Client: What chemical problem does this site on translation initiation factor IF-1, from an Acidobacteriota bacterium, pose for an antibody Fv?

Consultant: Arginines and a lysine lie among acidic residues and hydrophobic strand residues, so a binder must accommodate both charges while covering nonpolar surface. All structures and outcomes here are computed, and none has been measured.

Client: The target is: MSGADDAYLGVVVEQLPDALFAVRLDDSNRRIVAHVDGSPRRNFVRLLPGDRVTVELTTQNRKRGRITRRGSGA

The starting Fv is: VH: EVKLEESGAELVRPGASVTLSCAASGYTFADHAMHWVKQPPVGGLEWIGTLDPKYDFTAYNQNFKGRATLTADKSSSTAYMELRSLTSEDSAVYYCTREQLYRIRNDVSFALDYWGQGTSVTVSS VL: DIQMTQSPSSLSASLGGKVTITCQSSQDISDDIGWYQHKPGKGPRLLIHYASRLQPDIPSRFSGSGSGRDYSFSISNLEPEDTATYYCLQELEGPLTFGAGTKLELK

Folding the sequences together gives this model.
Amino acid sequence: MSGADDAYLGVVVEQLPDALFAVRLDDSNRRIVAHVDGSPRRNFVRLLPGDRVTVELTTQNRKRGRITRRGSGA
Amino acid sequence: EVKLEESGAELVRPGASVTLSCAASGYTFADHAMHWVKQPPVGGLEWIGTLDPKYDFTAYNQNFKGRATLTADKSSSTAYMELRSLTSEDSAVYYCTREQLYRIRNDVSFALDYWGQGTSVTVSS
Amino acid sequence: DIQMTQSPSSLSASLGGKVTITCQSSQDISDDIGWYQHKPGKGPRLLIHYASRLQPDIPSRFSGSGSGRDYSFSISNLEPEDTATYYCLQELEGPLTFGAGTKLELK
């Protein structure tokens, strides 16, 4: 999977309806819409603007992604 | 009323540095990224970079990386651009411009919704 | 980097007429394109964001359309104040890149 093999670092810039988030990606400066990874026991309960995240982008829509980790690489 | 007030014209020598300022008013400064754009005397517009003052994020056009530094002072709502190692090719009008984020049903986008009047920089020996 | 090919480079048109300016991006930019008006001595003015969304206080005689890599901008019922240079800007990713501009003159 081309896009799914790469993790993208970014920051949450806005909380959107339906548990979505606007994220600014560090390297590309893209604004994307992301949802939280649905895996049980993930610690994403309270993402806020300013939180740093890791995102995997979909291959069909590079403006959509999945937040897989919270924090600056931690 | 959103206003971006840019500093006055600069006449500088080759090899020098210049720092341009952009004083913002009429909105919450930290909530919007600021971009800088170059207009040479002949030709179109060239994006220099962006600074997000809330998250201290910067991104630069590679053509200016290493020579341009974007900063901001949140307490004075002022954005700054330092441009170093000036040559005659840097003679241009420089604009600051505010980023506005737009929510589009299942997408998010941005545009540059307010612009300063520009600062003229002339590099001459 | 994403290239924006804007045409034409200049236009001459009559009052009351209509003009169309095009921009083609080197890759799909997902409607992340803005259209800007630039008059000498002033900063550029945002007219349209997200390909077709008109800014507040911009007359409806300005319009934008397109998708993917092919985008158009039109001005109908041309007025003398429309004399300006117009730019498209891809707003998808850095480096942000402008089209080369279209200088519009009215007769």
């Amino acid at each position: 999977m081309s896009g799914a093999d790469d993790a993208y670092l970014g920051v949450v810039v806005e909380q959107l309806p339906d548990a979505l988030f606007a994220v600014r990606l560090d390297d590309s400066n893209r604004r994307i819409v992301a949802h939280v990874d649905g895996s049980p026991r993930r610690n994403f309960v309270r993402l806020l603007p300013g939180d740093r995240v890791t995102v995997e982008l979909t291959t069909q829509n590079r403006k959509r992604g999945r937040i897989t980790r919270r924090g600056s690489g931690a | 009323e959103v206003k971006l007030e840019e500093s006055g014209a600069e006449l500088v020598r080759p090899g020098a540095s210049v720092t341009l300022s952009c004083a913002a008013s009429g909105y919450t400064f930290a909530d919007h990224a600021m971009h800088w754009v170059k207009q040479p005397p002949v030709g179109g517009l060239e994006w220099i970079g962006t600074l997000d003052p809330k998250y201290d994020f910067t991104a630069y056009n590679q053509n200016f990386k290493g020579r341009a530094t974007l900063t901001a002072d949140k307490s004075s709502s002022t954005a700054y651009m330092e441009l170093r190692s000036l040559t005659s090719e840097d003679s241009a009008v420089y604009y600051c411009t505010r980023e506005q984020l737009y929510r589009i049903r299942n997408d998010v986008s941005f545009a540059l919704d307010y612009w300063g009047q520009g600062t003229s920089v002339t590099v001459s020996s | 980097d994403i290239q924006m090919t804007q045409s034409p480079s200049s236009l001459s048109a009559s009052l009351g007429g209509k003009v169309t300016i095009t921009c083609q991006s080197s890759q799909d930019i997902s409607d992340d394109i803005g259209w800007y008006q630039h008059k000498p001595g002033k900063g550029p003015r945002l007219l349209i964001h997200y390909a077709s969304r008109l800014q507040p206080d911009i007359p409806s005689r300005f319009s934008g359309s397109g998708s993917g890599r092919d985008y158009s901008f039109s001005i109908s019922n041309l007025e003398p104040e429309d004399t300006a240079t117009y730019y498209c800007l891809q707003e998808l990713e850095g480096p942000l890149t402008f089209g080369a501009g279209t200088k519009l003159e009215l007769k």

Consultant: Numbering runs sequentially along each chain. I label binder residues heavy or light; all others are the target's. Each round builds on the best design so far and is compared with it.

Client: Could heavy phenylalanine 57 to arginine, with heavy serine 109 to leucine, boost binding?

Consultant: No, predicted binding falls sharply. In CDR-H2, heavy Phe57 rests against Arg24 and Asp26, while heavy Ser109 in CDR-H3 grazes Lys63. The variant has no reliable placement. Repulsion from Arg24 is plausible, but neither edit is isolated.

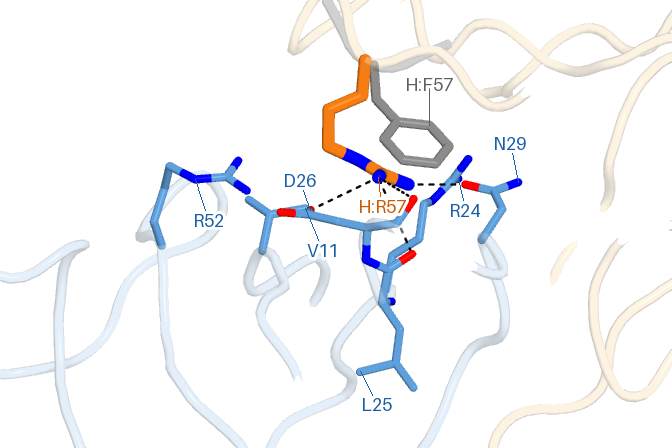
Heavy phenylalanine 57 to arginine near Arg24 and Asp26, with the old side chain gray, the new orange and target residues blue. These views use one predicted model apiece and draw its polar contacts as dashes; some don't hold up in repeat predictions, and the text doesn't count them.

Client: Does light serine 30 to phenylalanine make it bind better?

Consultant: No, predicted binding stays about the same. This CDR-L1 position goes from brushing Lys63 to packing against it, but heavy Leu101 loses Arg31, perhaps offsetting the gain. The starting design stays.

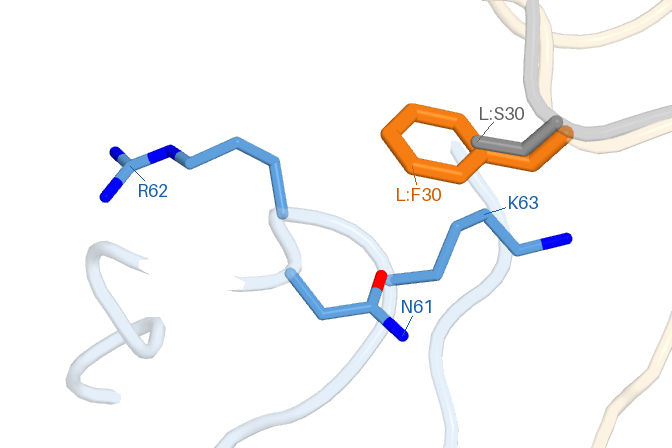
Light serine 30 to phenylalanine near Asn61, Arg62 and Lys63.

Client: With heavy aspartate 52 to asparagine and heavy phenylalanine 110 to leucine, is the complex more or less stable?

Consultant: Less stable, as modelled. Neutralizing heavy Asp52 in CDR-H2 removes its salt bridge to Arg24. Heavy Leu110 in CDR-H3 still meets Arg31, but that arginine trades its bridge with heavy Glu99 for one with light Asp32. Either edit could be responsible.

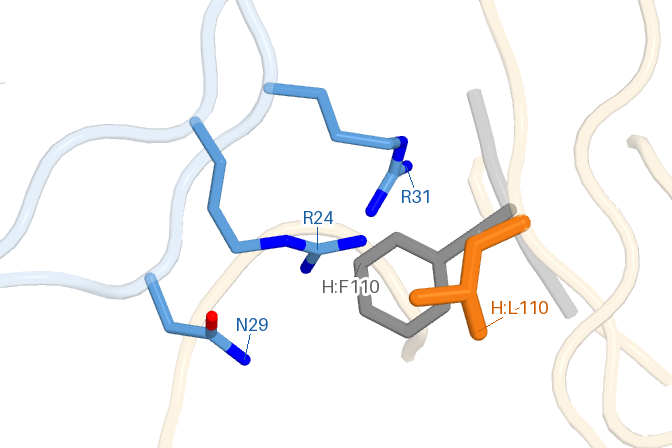
Heavy phenylalanine 110 to leucine near Arg24, Asn29 and Arg31.

Client: Do heavy arginine 103 to aspartate, asparagine 106 to leucine, serine 109 to glycine and phenylalanine 110 to glutamate make a better binder?

Consultant: No, a much worse one is predicted, with no dependable pose. All lie in CDR-H3. Heavy Arg103 pairs with Glu14, which aspartate might repel, and glutamate replaces the ring against Arg31. The causes cannot be separated.

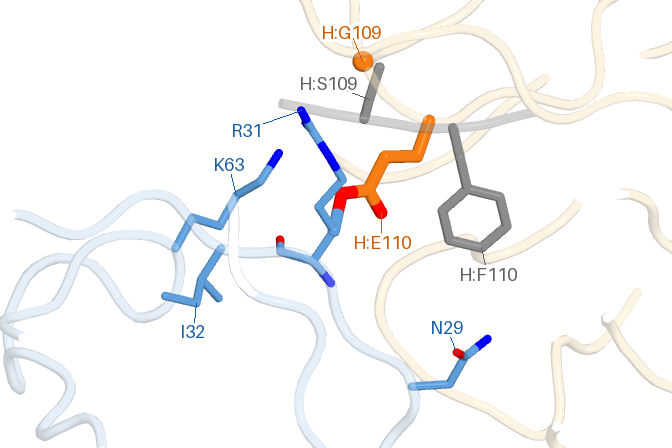
Heavy phenylalanine 110 to glutamate and serine 109 to glycine near Arg31 and Lys63.

Client: Is heavy phenylalanine 110 to arginine deleterious to binding?

Consultant: Yes, it is predicted to be. Arginine keeps the packing on Arg31 and hydrogen-bonds to the Asn29 backbone, but brings positive charge close to Arg24 and Arg31. In this setting, repulsion may outweigh the new bond.

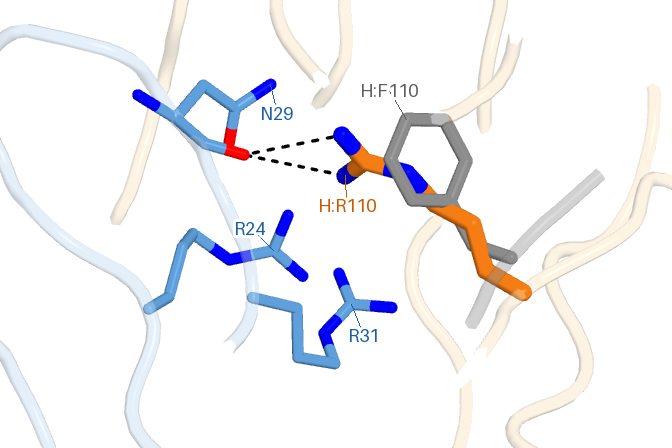
Heavy phenylalanine 110 to arginine near Arg24, Asn29 and Arg31.

Client: Would heavy tyrosine 55 to phenylalanine, phenylalanine 57 to tyrosine and arginine 103 to valine, plus light glutamate 91 to glycine, help or hurt?

Consultant: Hurt, by prediction. In CDR-H2, heavy Phe55 lacks the hydroxyl that bonded to the Gly50 backbone, while heavy Tyr57 gains bonds to the Leu25 and Asn29 backbones. Heavy Val103 keeps Leu16 but gives up Glu14. Light position 91 in CDR-L3 makes no lasting contact either way. No single culprit emerges.

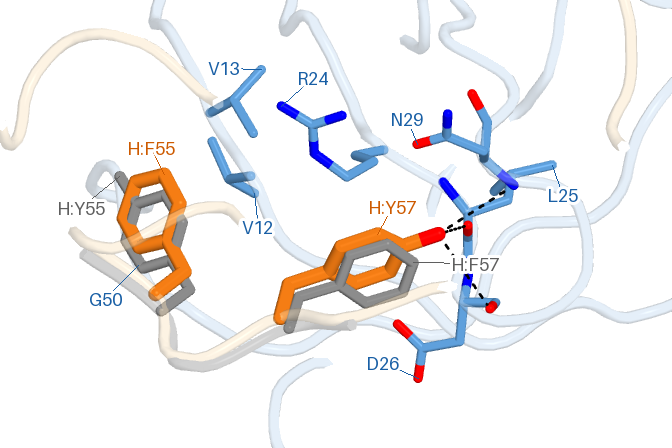
Heavy tyrosine 55 to phenylalanine and phenylalanine 57 to tyrosine near Arg24, Asn29 and Gly50.

Client: Could heavy tyrosine 55 to leucine and arginine 103 to serine, with light serine 30 to glutamate and glycine 94 to methionine, strengthen binding?

Consultant: No, predicted binding drops steeply, and the pose is uncertain. The edits remove the heavy Tyr55 ring from Val11, Pro49 and Gly50, remove the partner of Glu14, add charge near Lys63, and enlarge light Gly94 in CDR-L3, whose backbone bonds to Ser28. Several could matter.

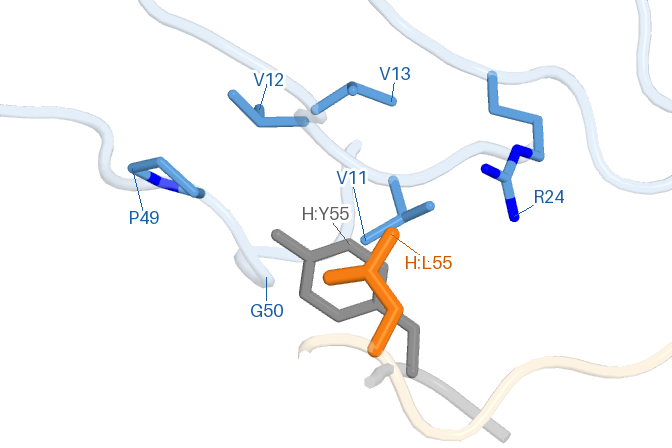
Heavy tyrosine 55 to leucine near Val11, Pro49 and Gly50.

Client: Do heavy tyrosine 55 to valine and light glycine 94 to proline improve binding?

Consultant: No, it is expected to be far weaker, with no trustworthy pose. Valine may be too short to cover Val11 and Pro49, and proline, lacking a backbone NH, could disrupt the bond to Ser28.

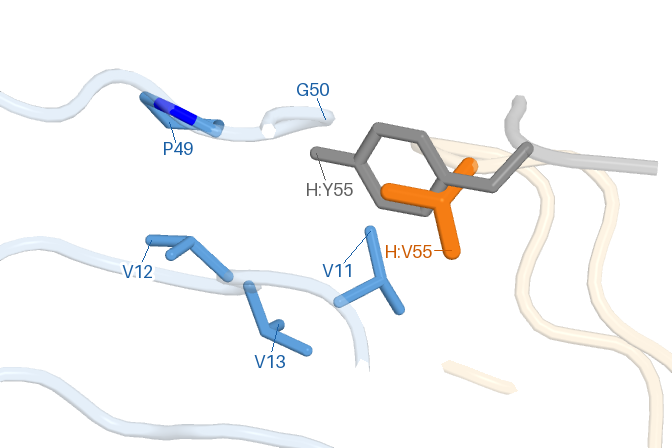
Heavy tyrosine 55 to valine near Val11, Pro49 and Gly50.

Client: What does light glutamate 93 to isoleucine do to the complex's stability?

Consultant: It is predicted to fall greatly, and the binder finds no convincing position. Light Glu93 in CDR-L3 lies against Ser28 and forms a salt bridge with Arg30. Isoleucine cannot pair with that charge, so this lone edit suggests the acid is an anchor.

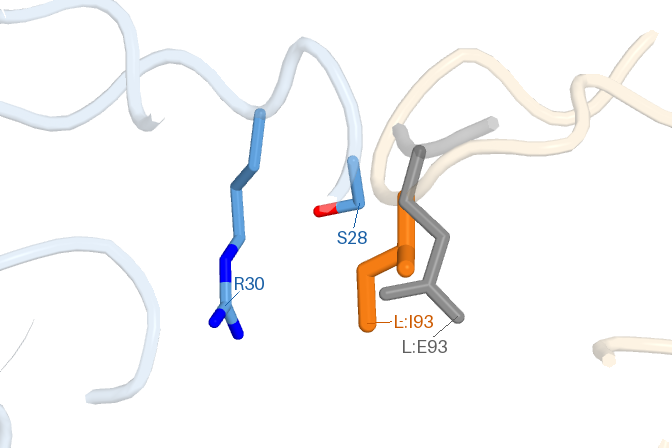
Light glutamate 93 to isoleucine near Ser28 and Arg30.

Client: Do heavy arginine 103 to lysine and light leucine 92 to tryptophan give a better binder?

Consultant: No, a worse one in the predictions. Lysine preserves the Glu14 bridge. In CDR-L3, tryptophan retains the leucine's contacts with Arg30 and Lys63 and adds Arg62, but light Glu93 slips off Ser28 and heavy Val108 off Ile32. Its bulk may displace them, though lysine could contribute.

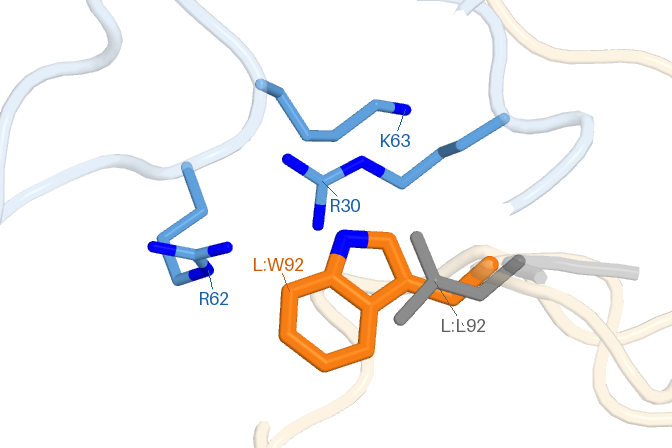
Light leucine 92 to tryptophan near Arg30, Arg62 and Lys63.

Client: Is heavy arginine 103 to valine, with light serine 30 to phenylalanine, harmful?

Consultant: No, it is predicted to be advantageous, and becomes the best design so far. Heavy Val103 keeps Leu16 while losing Glu14 and Pro17; light Phe30 packs against Lys63. Phenylalanine alone was neutral, which points to valine or the combination. A compact hydrophobe may suit Leu16, but the contacts don't fully explain the gain.

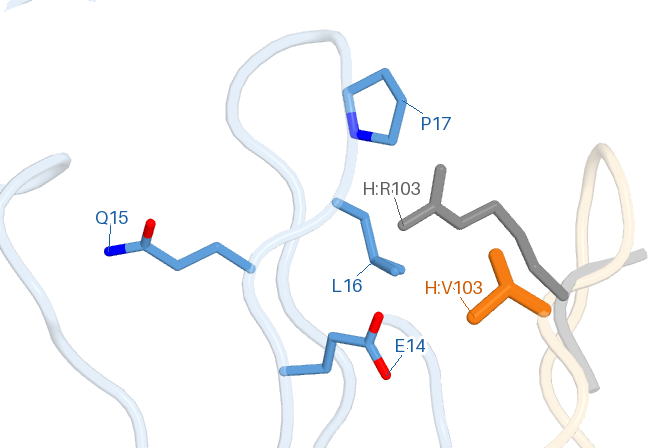
Heavy arginine 103 to valine near Glu14, Leu16 and Pro17.

Client: Would light glycine 94 to threonine help or hurt?

Consultant: Help, as computed, and it is carried forward. Threonine keeps the backbone bond to Ser28, adds a side-chain bond to that residue's backbone and packs against Asn29. A small hydroxyl-bearing side chain seems to fit this polar loop.

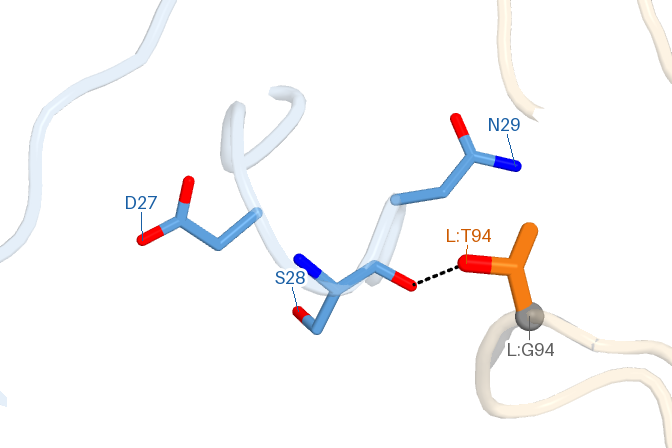
Light glycine 94 to threonine near Asp27, Ser28 and Asn29.

Client: Could light leucine 92 to threonine boost binding?

Consultant: No, predicted binding is greatly reduced. Leucine lies against Arg30 and Lys63, whose side chains have long nonpolar stems. Threonine hardly reaches Arg30 and loses Lys63, and light Glu93 loses its Arg30 salt bridge. Leucine probably supports that pairing.

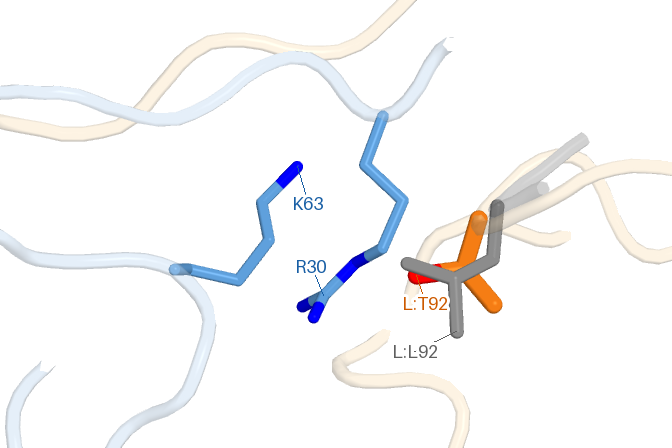
Light leucine 92 to threonine near Arg30 and Lys63.

Client: Do heavy phenylalanine 57 to tyrosine, asparagine 106 to glycine and phenylalanine 110 to arginine, plus light phenylalanine 30 to tyrosine, raise binding?

Consultant: Yes, predicted binding goes up, giving a new best design so far. Heavy Tyr57 extends from Arg24 to Asp26 and Asn29, bonding to the Asp26 backbone. Heavy Arg110 hydrogen-bonds to Asn29, though it sits near Arg31, and light Tyr30 adds Asn61. Heavy Gly106 loses a backbone bond to Arg64, and the heavy Asp52 bridge and heavy Tyr55 hydrogen bond also go. The new polar contacts may compensate, but no edit earns individual credit, and heavy Arg110 alone fared worse earlier.

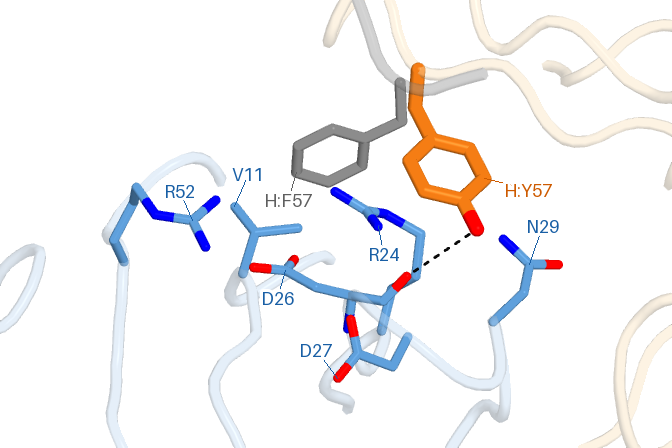
Heavy phenylalanine 57 to tyrosine near Arg24, Asp26 and Asn29.

Client: With heavy glutamate 99 to aspartate and valine 108 to isoleucine, is the complex more or less stable?

Consultant: Much less stable, as modelled. Both sit in CDR-H3. Aspartate still bridges to Arg31; isoleucine keeps the valine's contacts with Ala22, Arg31, Ile32 and Val33 but loses Leu16. The fit may be tight, yet such modest shifts don't explain so large a drop.

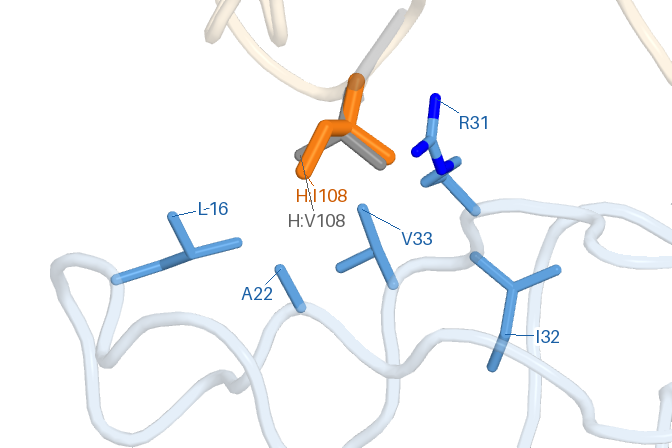
Heavy valine 108 to isoleucine near Leu16, Ala22, Ile32 and Val33.

Client: Do heavy tyrosine 55 to methionine, tyrosine 57 to phenylalanine and valine 108 to proline, with light tyrosine 30 to asparagine, make a better binder?

Consultant: No, a far worse one is predicted. Heavy Met55 loses Val11 and Val13, heavy Phe57 keeps only Arg24, heavy Pro108 leaves Leu16 and Ala22, and light Asn30 loses Asn61. Heavy Asp107 also switches its bridge from Lys63 to Arg64. The widespread loss of packing is a likely cause.

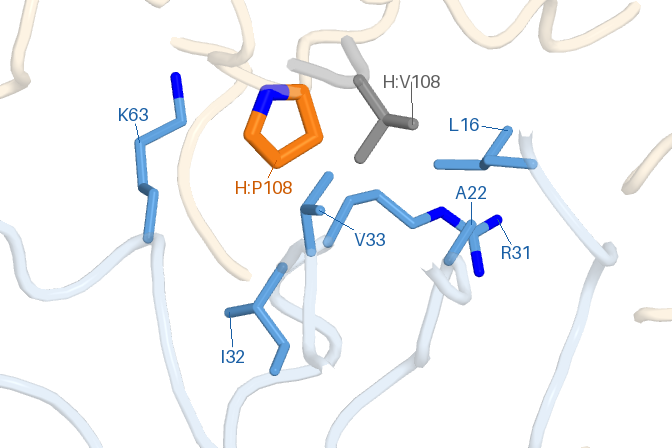
Heavy valine 108 to proline near Leu16, Ala22, Val33 and Lys63.

Client: Is light aspartate 32 to glutamate deleterious?

Consultant: No, it is predicted to be about neutral, so aspartate stays. Either acid at this CDR-L1 position bridges to Lys63, suggesting some tolerance for length.

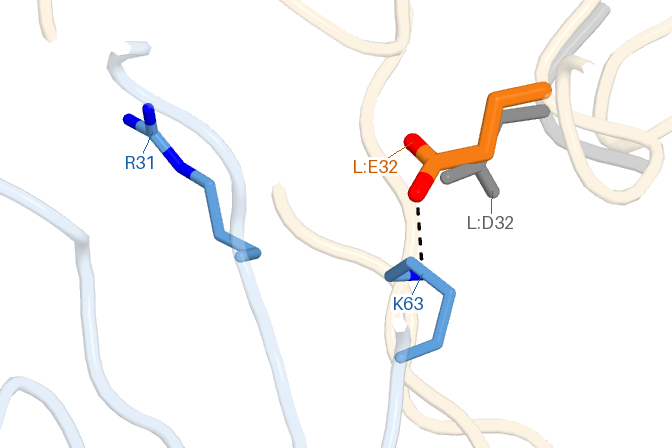
Light aspartate 32 to glutamate near Arg31 and Lys63.

Client: Which design comes out best overall?

Consultant: The one carrying heavy Tyr57, Val103, Gly106 and Arg110 with light Tyr30 and Thr94. Its predicted binding is far better than the start's, with a confidently modelled interface: VH: EVKLEESGAELVRPGASVTLSCAASGYTFADHAMHWVKQPPVGGLEWIGTLDPKYDYTAYNQNFKGRATLTADKSSSTAYMELRSLTSEDSAVYYCTREQLYVIRGDVSRALDYWGQGTSVTVSS VL: DIQMTQSPSSLSASLGGKVTITCQSSQDIYDDIGWYQHKPGKGPRLLIHYASRLQPDIPSRFSGSGSGRDYSFSISNLEPEDTATYYCLQELETPLTFGAGTKLELK

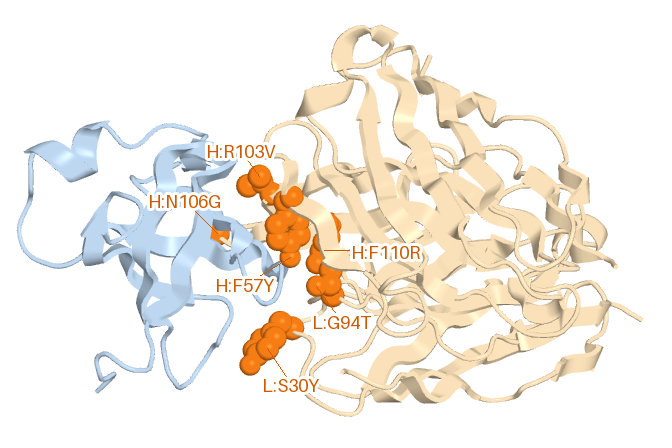
The final complex, target pale blue and binder pale orange, with side chains that differ from the start as orange spheres.

Client: So what does this target want from a binder?

Consultant: The predictions favor acids facing its basic residues: light Glu93 at Arg30, heavy Glu99 at Arg31, and heavy Asp107 and light Asp32 at Lys63. They favor light Leu92 against Arg30 and Lys63, and compact heavy Val103 and Val108 at the hydrophobic patch around Leu16. Light Thr94 supplies hydrogen bonding to the Ser28 loop. The favored design also has tyrosines at heavy 55 and 57 and light 30, although their separate contributions are unproven.

The clearest things to avoid are replacing the light 93 acid with a hydrophobe and shrinking light 92. Be wary of removing the rings at heavy 55 and 57 or reshaping heavy 108, though those edits came only in groups. Positive charge near Arg24 and Arg31 is favored only in combination with other edits.